# Tuning a nanobody against an Imm33-like domain

The most distinctive residue in this site is the proline that ends the target chain, offering both a ring to pack against and exposed backbone for hydrogen bonds. The target is an Imm33-like domain-containing protein from Hymenobacter, and the binder is a nanobody. Every structure and binding effect here comes from computation, not from experiment.

Target sequence: MAGFESFVEAQQQVCAAFDVEWKPFGFDAIVGVSRNLGQVPPTHGLRLVSEQDGVEWFLWSGEYTDADDFFEPVHASHLIERAPKVIRYLALSSGFRFLIDDAGYEDVWFDEALLLP

Starting nanobody: QVQLVESGGGLVQAGGSLRLSCAASGRTFSSYNMGWFRQAPGKERDIVAAISSGGGSTYYADSVKGRFTISRDNAKNTVYLQMNSLKPEDTAVYYCNAYTKIALVAGGDESWGQGTQVTVSS

This is the structural model for those sequences.
Amino acid sequence: MAGFESFVEAQQQVCAAFDVEWKPFGFDAIVGVSRNLGQVPPTHGLRLVSEQDGVEWFLWSGEYTDADDFFEPVHASHLIERAPKVIRYLALSSGFRFLIDDAGYEDVWFDEALLLP
Amino acid sequence: QVQLVESGGGLVQAGGSLRLSCAASGRTFSSYNMGWFRQAPGKERDIVAAISSGGGSTYYADSVKGRFTISRDNAKNTVYLQMNSLKPEDTAVYYCNAYTKIALVAGGDESWGQGTQVTVSS
């Protein structure tokens, strides 16, 4: 597991690749995660426009469902153990999504639908 | 999980007004964002307006800004579209839709009504 500075460098590299100004995404921030995050491929993430509670990133593994408790709030530091590969994407701006798997597949894109109310 | 029924469409002359309603039944109406979409013959379904679950945020397509107003009444489980200054180009079937942002993009459940026809004569 890389140190904190290594995660910042990875975030900066991803932001540069997609022409996004890097802004720190700290480990004390709250993210929404599925209970099985990191346990099955693939892993998805998306960043919404800010909410009242400040949770913007939603991350899940496997199949998405509409269950009311599908996402639980955790500090981003929990990702170091549960799904360290997602941390590099978390400095991307609202509207970005990603899909990754265990075999090196990576898809990162902007989705304008995430900017709707 | 939610059932939607649109009403209020009809035939109206250009410059006129209509108010569309979308009545929801089932649980959790107040947890959904609501949208109005429209589809003219041979065209894709386009977003017209959307309103957040609490009503604090709205979106309008450029073609309807200043003429249409979306609103919701969570106590009555109803969303409205007030359409003023109607133009022939507004002719379409209008649909309401209940969504969460994540479900909209992640392929979860979307709820759509059957639609209500709006025809604007010149």

Numbering runs sequentially along each chain, without an antibody scheme. Mutations are always in the binder, and each mutant is compared with the parent, meaning the best design so far.

Initially, the binder's Asn33 (CDR1), Ala50 and Tyr59 (CDR2), and Tyr99 and Lys101 (CDR3) surround the target's Pro117. Further along CDR3, Ile102 sits among the target's Leu46, Leu48, Phe58, Tyr64 and Phe71.

## 1. Positions 33, 52 and 101

Let's talk about asparagine 33 to tyrosine, serine 52 to phenylalanine and lysine 101 to glycine. They are predicted to hurt binding badly, and no reliable pose emerges. In the parent, Asn33 hydrogen-bonds to the backbone of the target's Pro117, Ser52 grazes that proline, and Lys101 packs against it and Leu48. The new rings may crowd the proline, while glycine has no side chain to pack.

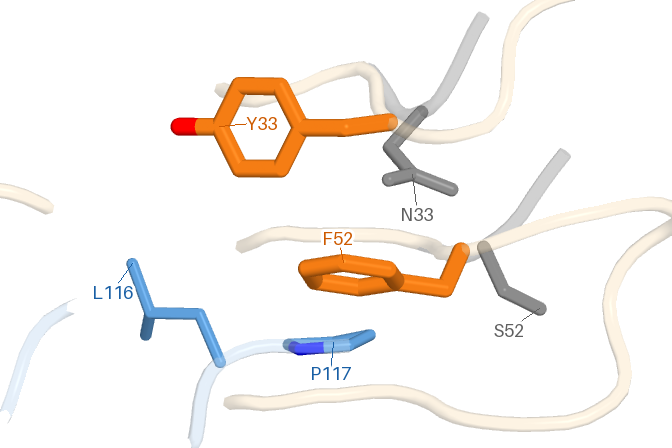
Asn33 to Tyr and Ser52 to Phe, overlaid on the parent's pose near Leu116 and Pro117, with old side chains gray, new ones orange and target residues blue. Each close-up shows one of several predicted models, with close polar atoms joined by dashes; the text counts only contacts that most of the models share.

## 2. Positions 59, 101 and 106

With tyrosine 59 to leucine, lysine 101 to tryptophan and alanine 106 to methionine, the modelled interaction suffers greatly. Tyr59 normally covers the target's Leu116 and Pro117, and Ala106 rests on its Trp60 and Tyr64. Losing the ring at 59 or overfilling 101 could be responsible, but without a trustworthy pose I can't tell.

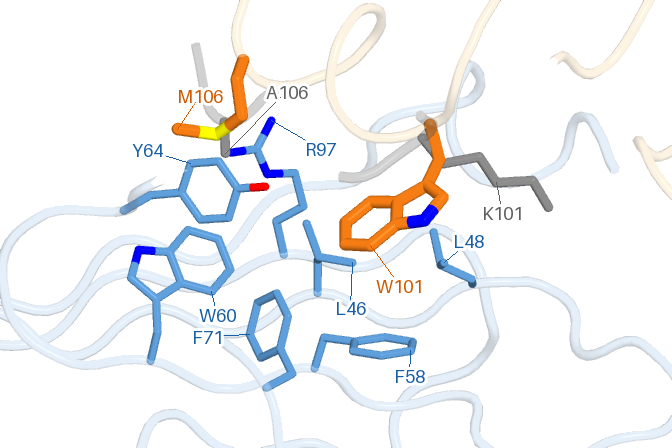
Lys101 to Trp and Ala106 to Met, with the target's Leu48, Trp60 and Tyr64.

## 3. Positions 99 and 109

Here's my read on tyrosine 99 to methionine with aspartate 109 to serine: probably a large loss in predicted affinity. Serine removes a negative charge near the target's Asp66, which sounds helpful. Methionine, however, cannot replace Tyr99's hydrogen bond to the target's Pro117 backbone. I suspect that bond, though the complex is too uncertain to inspect.

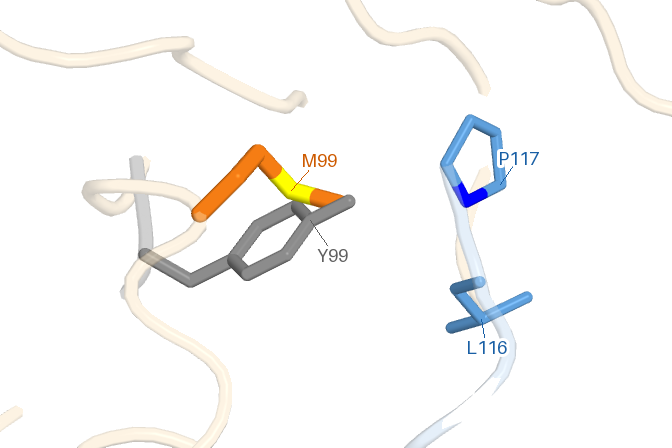
Tyr99 to Met beside the target's Leu116 and Pro117.

## 4. Positions 99, 102 and 109

Change: tyrosine 99 to lysine, isoleucine 102 to lysine and aspartate 109 to asparagine. Predicted hold on the target: much looser, with no settled pose. Tyr99 is gone again, and Ile102's greasy pocket is offered a charge, which is usually costly to bury. Either could outweigh any relief from neutralizing 109.

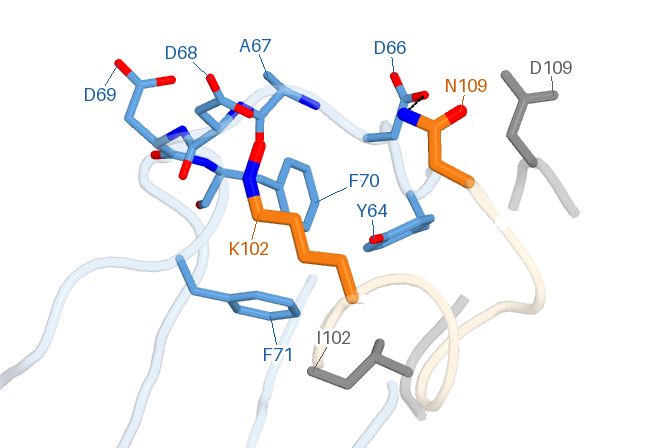
Ile102 to Lys and Asp109 to Asn near the target's Tyr64, Asp66 and Phe71.

## 5. Positions 54 and 101

Let's talk about glycine 54 to tyrosine in CDR2 and lysine 101 to valine. The pair is predicted to help binding, and becomes the parent. Valine gives up lysine's contact with the target's Pro117 and its hydrogen bond to the Leu116 backbone, but packs between Leu48 and Leu114, a natural home for a small hydrophobic group. Tyr54 only brushes the target's Glu51. The binder's Asp109 also stops crowding the like-charged Asp66, so the gain has several possible sources.

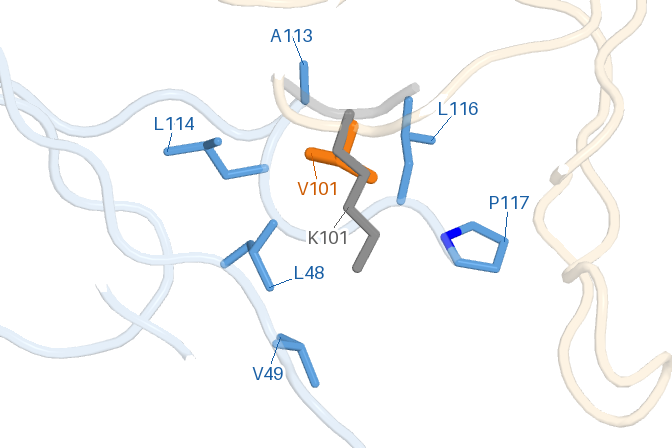
Lys101 to Val among the target's Leu48, Leu114, Leu116 and Pro117.

## 6. Positions 99, 102 and 108

The computed interaction suffers severely with tyrosine 99 to lysine, isoleucine 102 to tyrosine and glycine 108 to alanine. Gly108 only skims the target's Tyr64 and Asp66, so I look first to the missing Tyr99 and the large ring at 102. No dependable pose is available to check either idea.

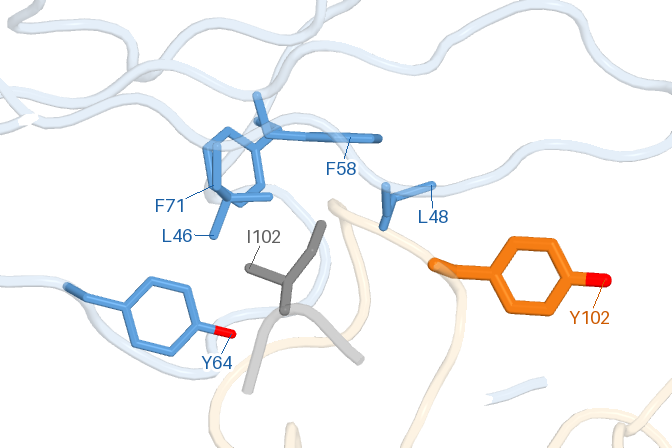
Ile102 to Tyr, overlaid on the parent's pose among the target's Leu46, Leu48, Phe58, Tyr64 and Phe71.

## 7. Positions 59 and 102

My read on tyrosine 59 to alanine with isoleucine 102 to leucine: probably a loss in predicted affinity. Ala59 still touches the target's Pro117 but no longer reaches Leu116, which the framework's Ile47 also releases. Leu102 keeps most of the pocket but misses the target's Leu48. CDR2 trades hydrogen bonds around the target's Glu51, apparently without making up for the thinner packing.

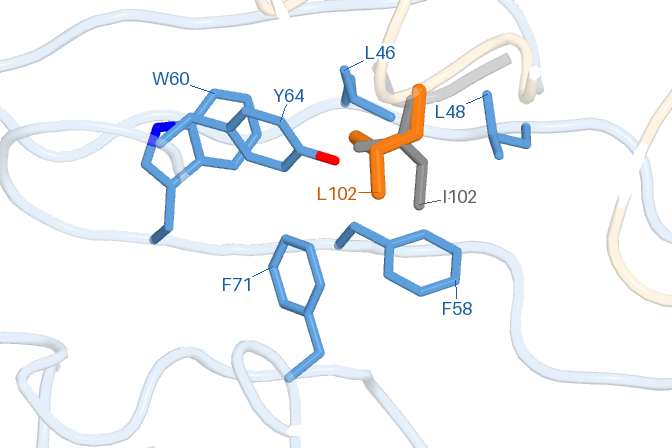
Ile102 to Leu among the target's Leu46, Leu48, Phe58, Tyr64 and Phe71.

## 8. Positions 52 and 102

Change: serine 52 to arginine and isoleucine 102 to serine. Expected grip: far looser, with no credible placement. Ser52 lies against the target's Pro117 in this parent, where arginine may not fit. Serine at 102 would leave the hydrophobic pocket largely empty.

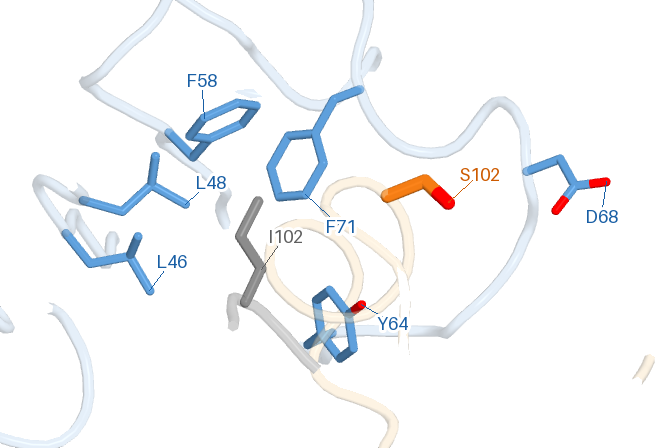
Ile102 to Ser, overlaid on the parent's pose near the target's Leu46, Leu48, Phe58 and Phe71.

## 9. Positions 57 and 104

Let's talk about serine 57 to glycine and leucine 104 to arginine. They leave predicted binding about the same, so the parent stays. Gly57 loses serine's hydrogen bond to the target's Glu51, and Arg104 makes no lasting contact where leucine only grazed the target's Leu116. Both positions look peripheral. The binder's Asn33 also loses its bond to Pro117, while Tyr99 gains packing there.

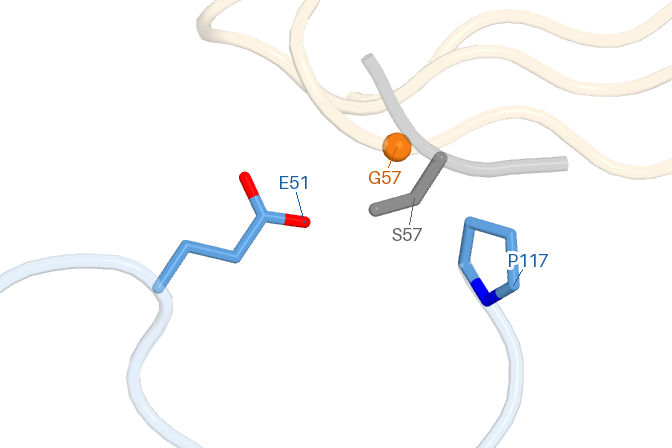
Ser57 to Gly, with the target's Glu51 and Pro117.

## 10. Positions 52 and 102

With serine 52 to threonine and isoleucine 102 to valine, the modelled interaction suffers heavily and the pose becomes unreliable. These are conservative swaps: one adds a methyl beside the target's Pro117, and the other removes one from the pocket. At least one spot seems to demand a close fit.

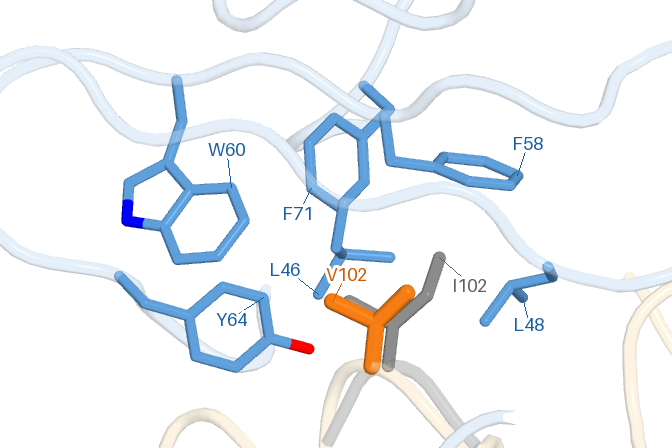
Ile102 to Val among the target's Leu46, Leu48, Phe58, Tyr64 and Phe71.

## 11. Positions 51, 58 and 59

Here's my read on isoleucine 51 to leucine, threonine 58 to valine and tyrosine 59 to histidine: probably a steep drop in predicted affinity. Ile51 and Thr58 hardly meet the target, whereas Tyr59 covers its Leu116 and Pro117. The smaller, more polar histidine may cover them poorly, or the other mutations may disturb CDR2. No clear pose settles it.

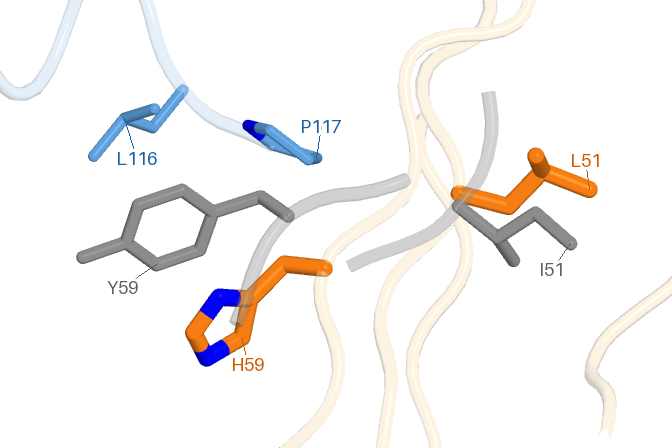
Tyr59 to His and Ile51 to Leu near the target's Leu116 and Pro117.

## 12. Positions 102 and 106

Change: isoleucine 102 to leucine and alanine 106 to leucine. Predicted hold: neither tighter nor looser, and the parent stays. Leu102 fills the pocket but misses the target's Tyr64, while Leu106 keeps Trp60 and Tyr64 and adds Leu46. The binder's Val105 loses its backbone hydrogen bond to the target's Arg97. Gains and losses may simply cancel.

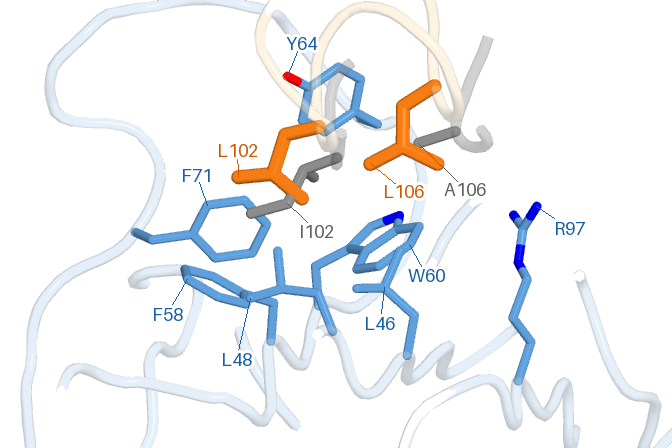
Ile102 to Leu and Ala106 to Leu, with the target's Leu46, Phe58, Trp60 and Tyr64.

## 13. Positions 33, 54 and 100

Let's talk about asparagine 33 to serine, tyrosine 54 back to glycine and threonine 100 to asparagine. They make no real difference to computed binding and are not kept. Ser33 preserves the hydrogen bond to the target's Pro117 backbone, Gly54 gives up only a glancing contact, and Asn100 just brushes the target's Tyr64. This hints that Val101 mattered more than Tyr54 in mutant 5, without isolating it.

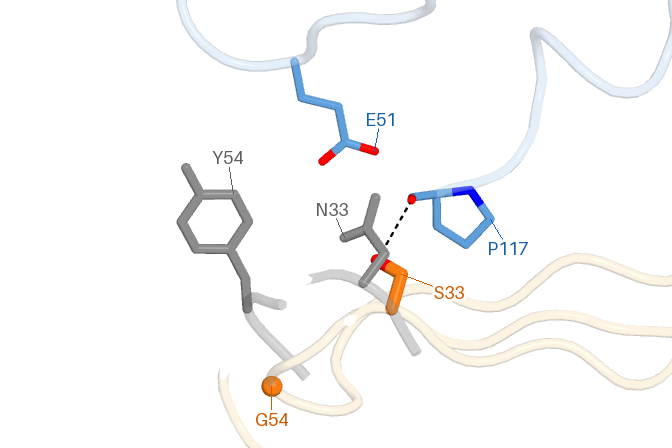
Asn33 to Ser and Tyr54 to Gly, with the target's Glu51 and Pro117.

## 14. Positions 50 and 101

The predicted interaction suffers with alanine 50 to valine and valine 101 to isoleucine, and the placement is uncertain. Ala50 sits directly against the target's Pro117, so a branched replacement may not fit. Isoleucine also adds bulk by the target's Leu48 and Leu114, and this mutant cannot separate the two effects.

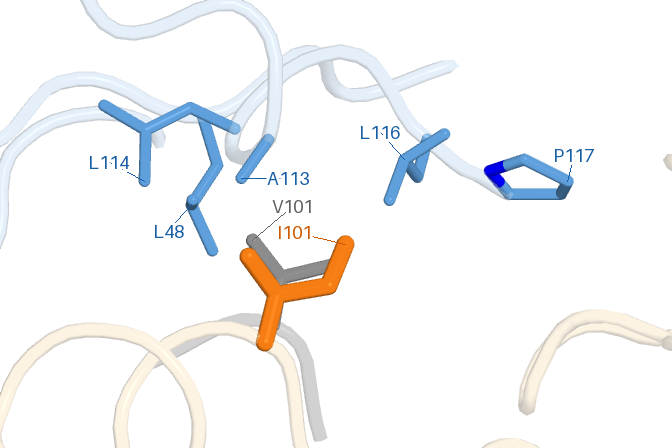
Val101 to Ile near the target's Leu48, Leu114, Leu116 and Pro117.

## 15. Positions 101, 102 and 105

My read on valine 101 to tyrosine, isoleucine 102 to valine and valine 105 to tryptophan: probably a major loss in predicted affinity, with no convincing pose. Val105 normally nestles against the target's Arg97, Ala113 and Leu114. Large rings at 101 and 105 may compete for room around Leu114, while valine may underfill the pocket at 102.

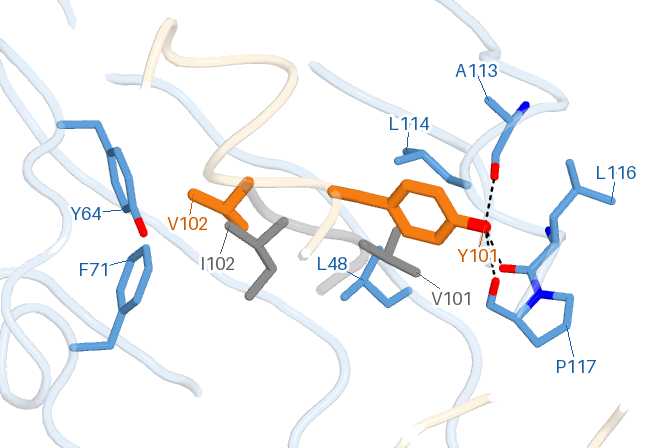
Ile102 to Val and Val101 to Tyr, with the target's Leu48, Tyr64, Phe71 and Leu114.

## 16. Positions 101, 103 and 106

Change: valine 101 to isoleucine, alanine 103 to serine and alanine 106 to leucine. Modelled hold: tighter, making this the new parent. Ile101 keeps the target's Leu48 and Leu114 and extends to Leu116 and Pro117. Leu106 again adds the target's Leu46, while Ser103 makes no steady contact. The broader packing seems to outweigh losing Ile102's contact with Phe71 and Val105's bond to Arg97. Since isoleucine is accommodated here, Val50 becomes the likelier problem in mutant 14.

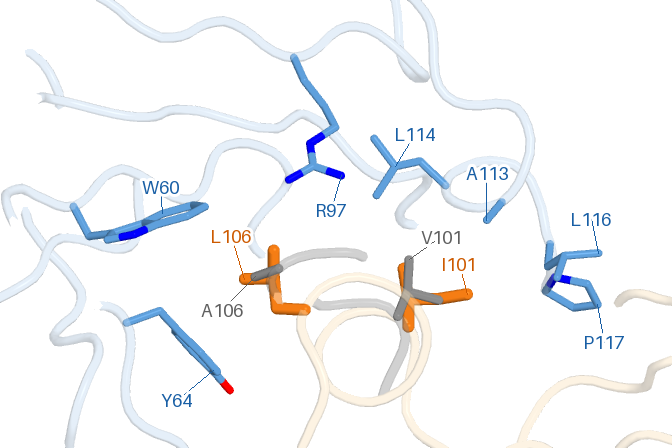
Val101 to Ile and Ala106 to Leu, with the target's Trp60, Tyr64, Leu114, Leu116 and Pro117.

## 17. Positions 56, 107 and 109

Let's talk about glycine 56 to serine, glycine 107 to leucine and aspartate 109 to tyrosine. They are predicted to help binding and are kept. Ser56 hydrogen-bonds to the target's Glu51 through both backbone and side chain, and the binder's Ser52 and Ser53 join in. Hydroxyls and backbone amides are good partners for a carboxylate. Leu107 packs on the target's Tyr64 and Asp66, where glycine only grazed Tyr64. Tyr109 has no steady contact but removes a negative charge. Asn33's bond to Pro117 and Ile47's packing on Leu116 are lost, and no single mutation can claim the net gain.

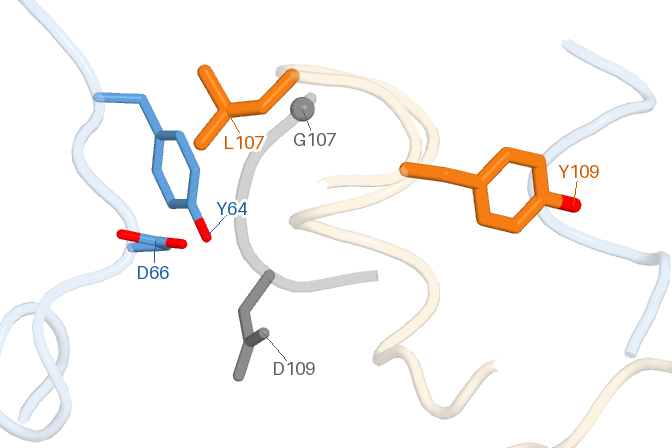
Gly107 to Leu and Asp109 to Tyr beside the target's Tyr64 and Asp66.

## What this target wants

Mutant 17 is the best design overall, carrying Tyr54, Ser56, Ile101, Ser103, Leu106, Leu107 and Tyr109. It is predicted to bind far better than the start, though its modelled interface is only moderately certain.

Final nanobody: QVQLVESGGGLVQAGGSLRLSCAASGRTFSSYNMGWFRQAPGKERDIVAAISSYGSSTYYADSVKGRFTISRDNAKNTVYLQMNSLKPEDTAVYYCNAYTIISLVLLGYESWGQGTQVTVSS

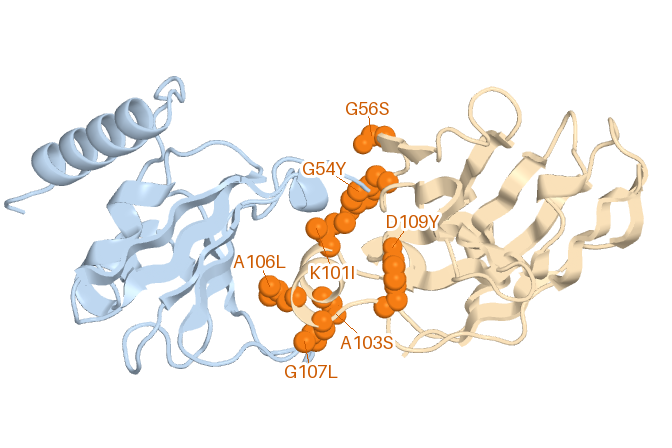
The final complex, with the target pale blue, the binder pale orange and side chains that differ from the start as orange spheres.

The predictions favor an aliphatic CDR3. That means isoleucine, or perhaps leucine, at 102 in the pocket formed by the target's Leu46, Leu48, Phe58, Tyr64 and Phe71. It also means isoleucine or valine at 101 and valine at 105 against the target's Leu114, with leucines at 106 and 107 over its Trp60 and Tyr64.

Around the target's Pro117, they favor keeping the binder's Tyr59 and Tyr99, a small polar residue at 33, and the compact Ala50 and Ser52. The target's Glu51 suits CDR2 serines and backbone amides.

Avoid large rings at 101, added bulk at 50 or 52, and charged, aromatic or smaller residues at 102. Acidic groups near the target's Asp66 also look unhelpful, although the binder's Glu110 still sits there. Because the mutations always came in combinations, these position-by-position preferences remain inferences.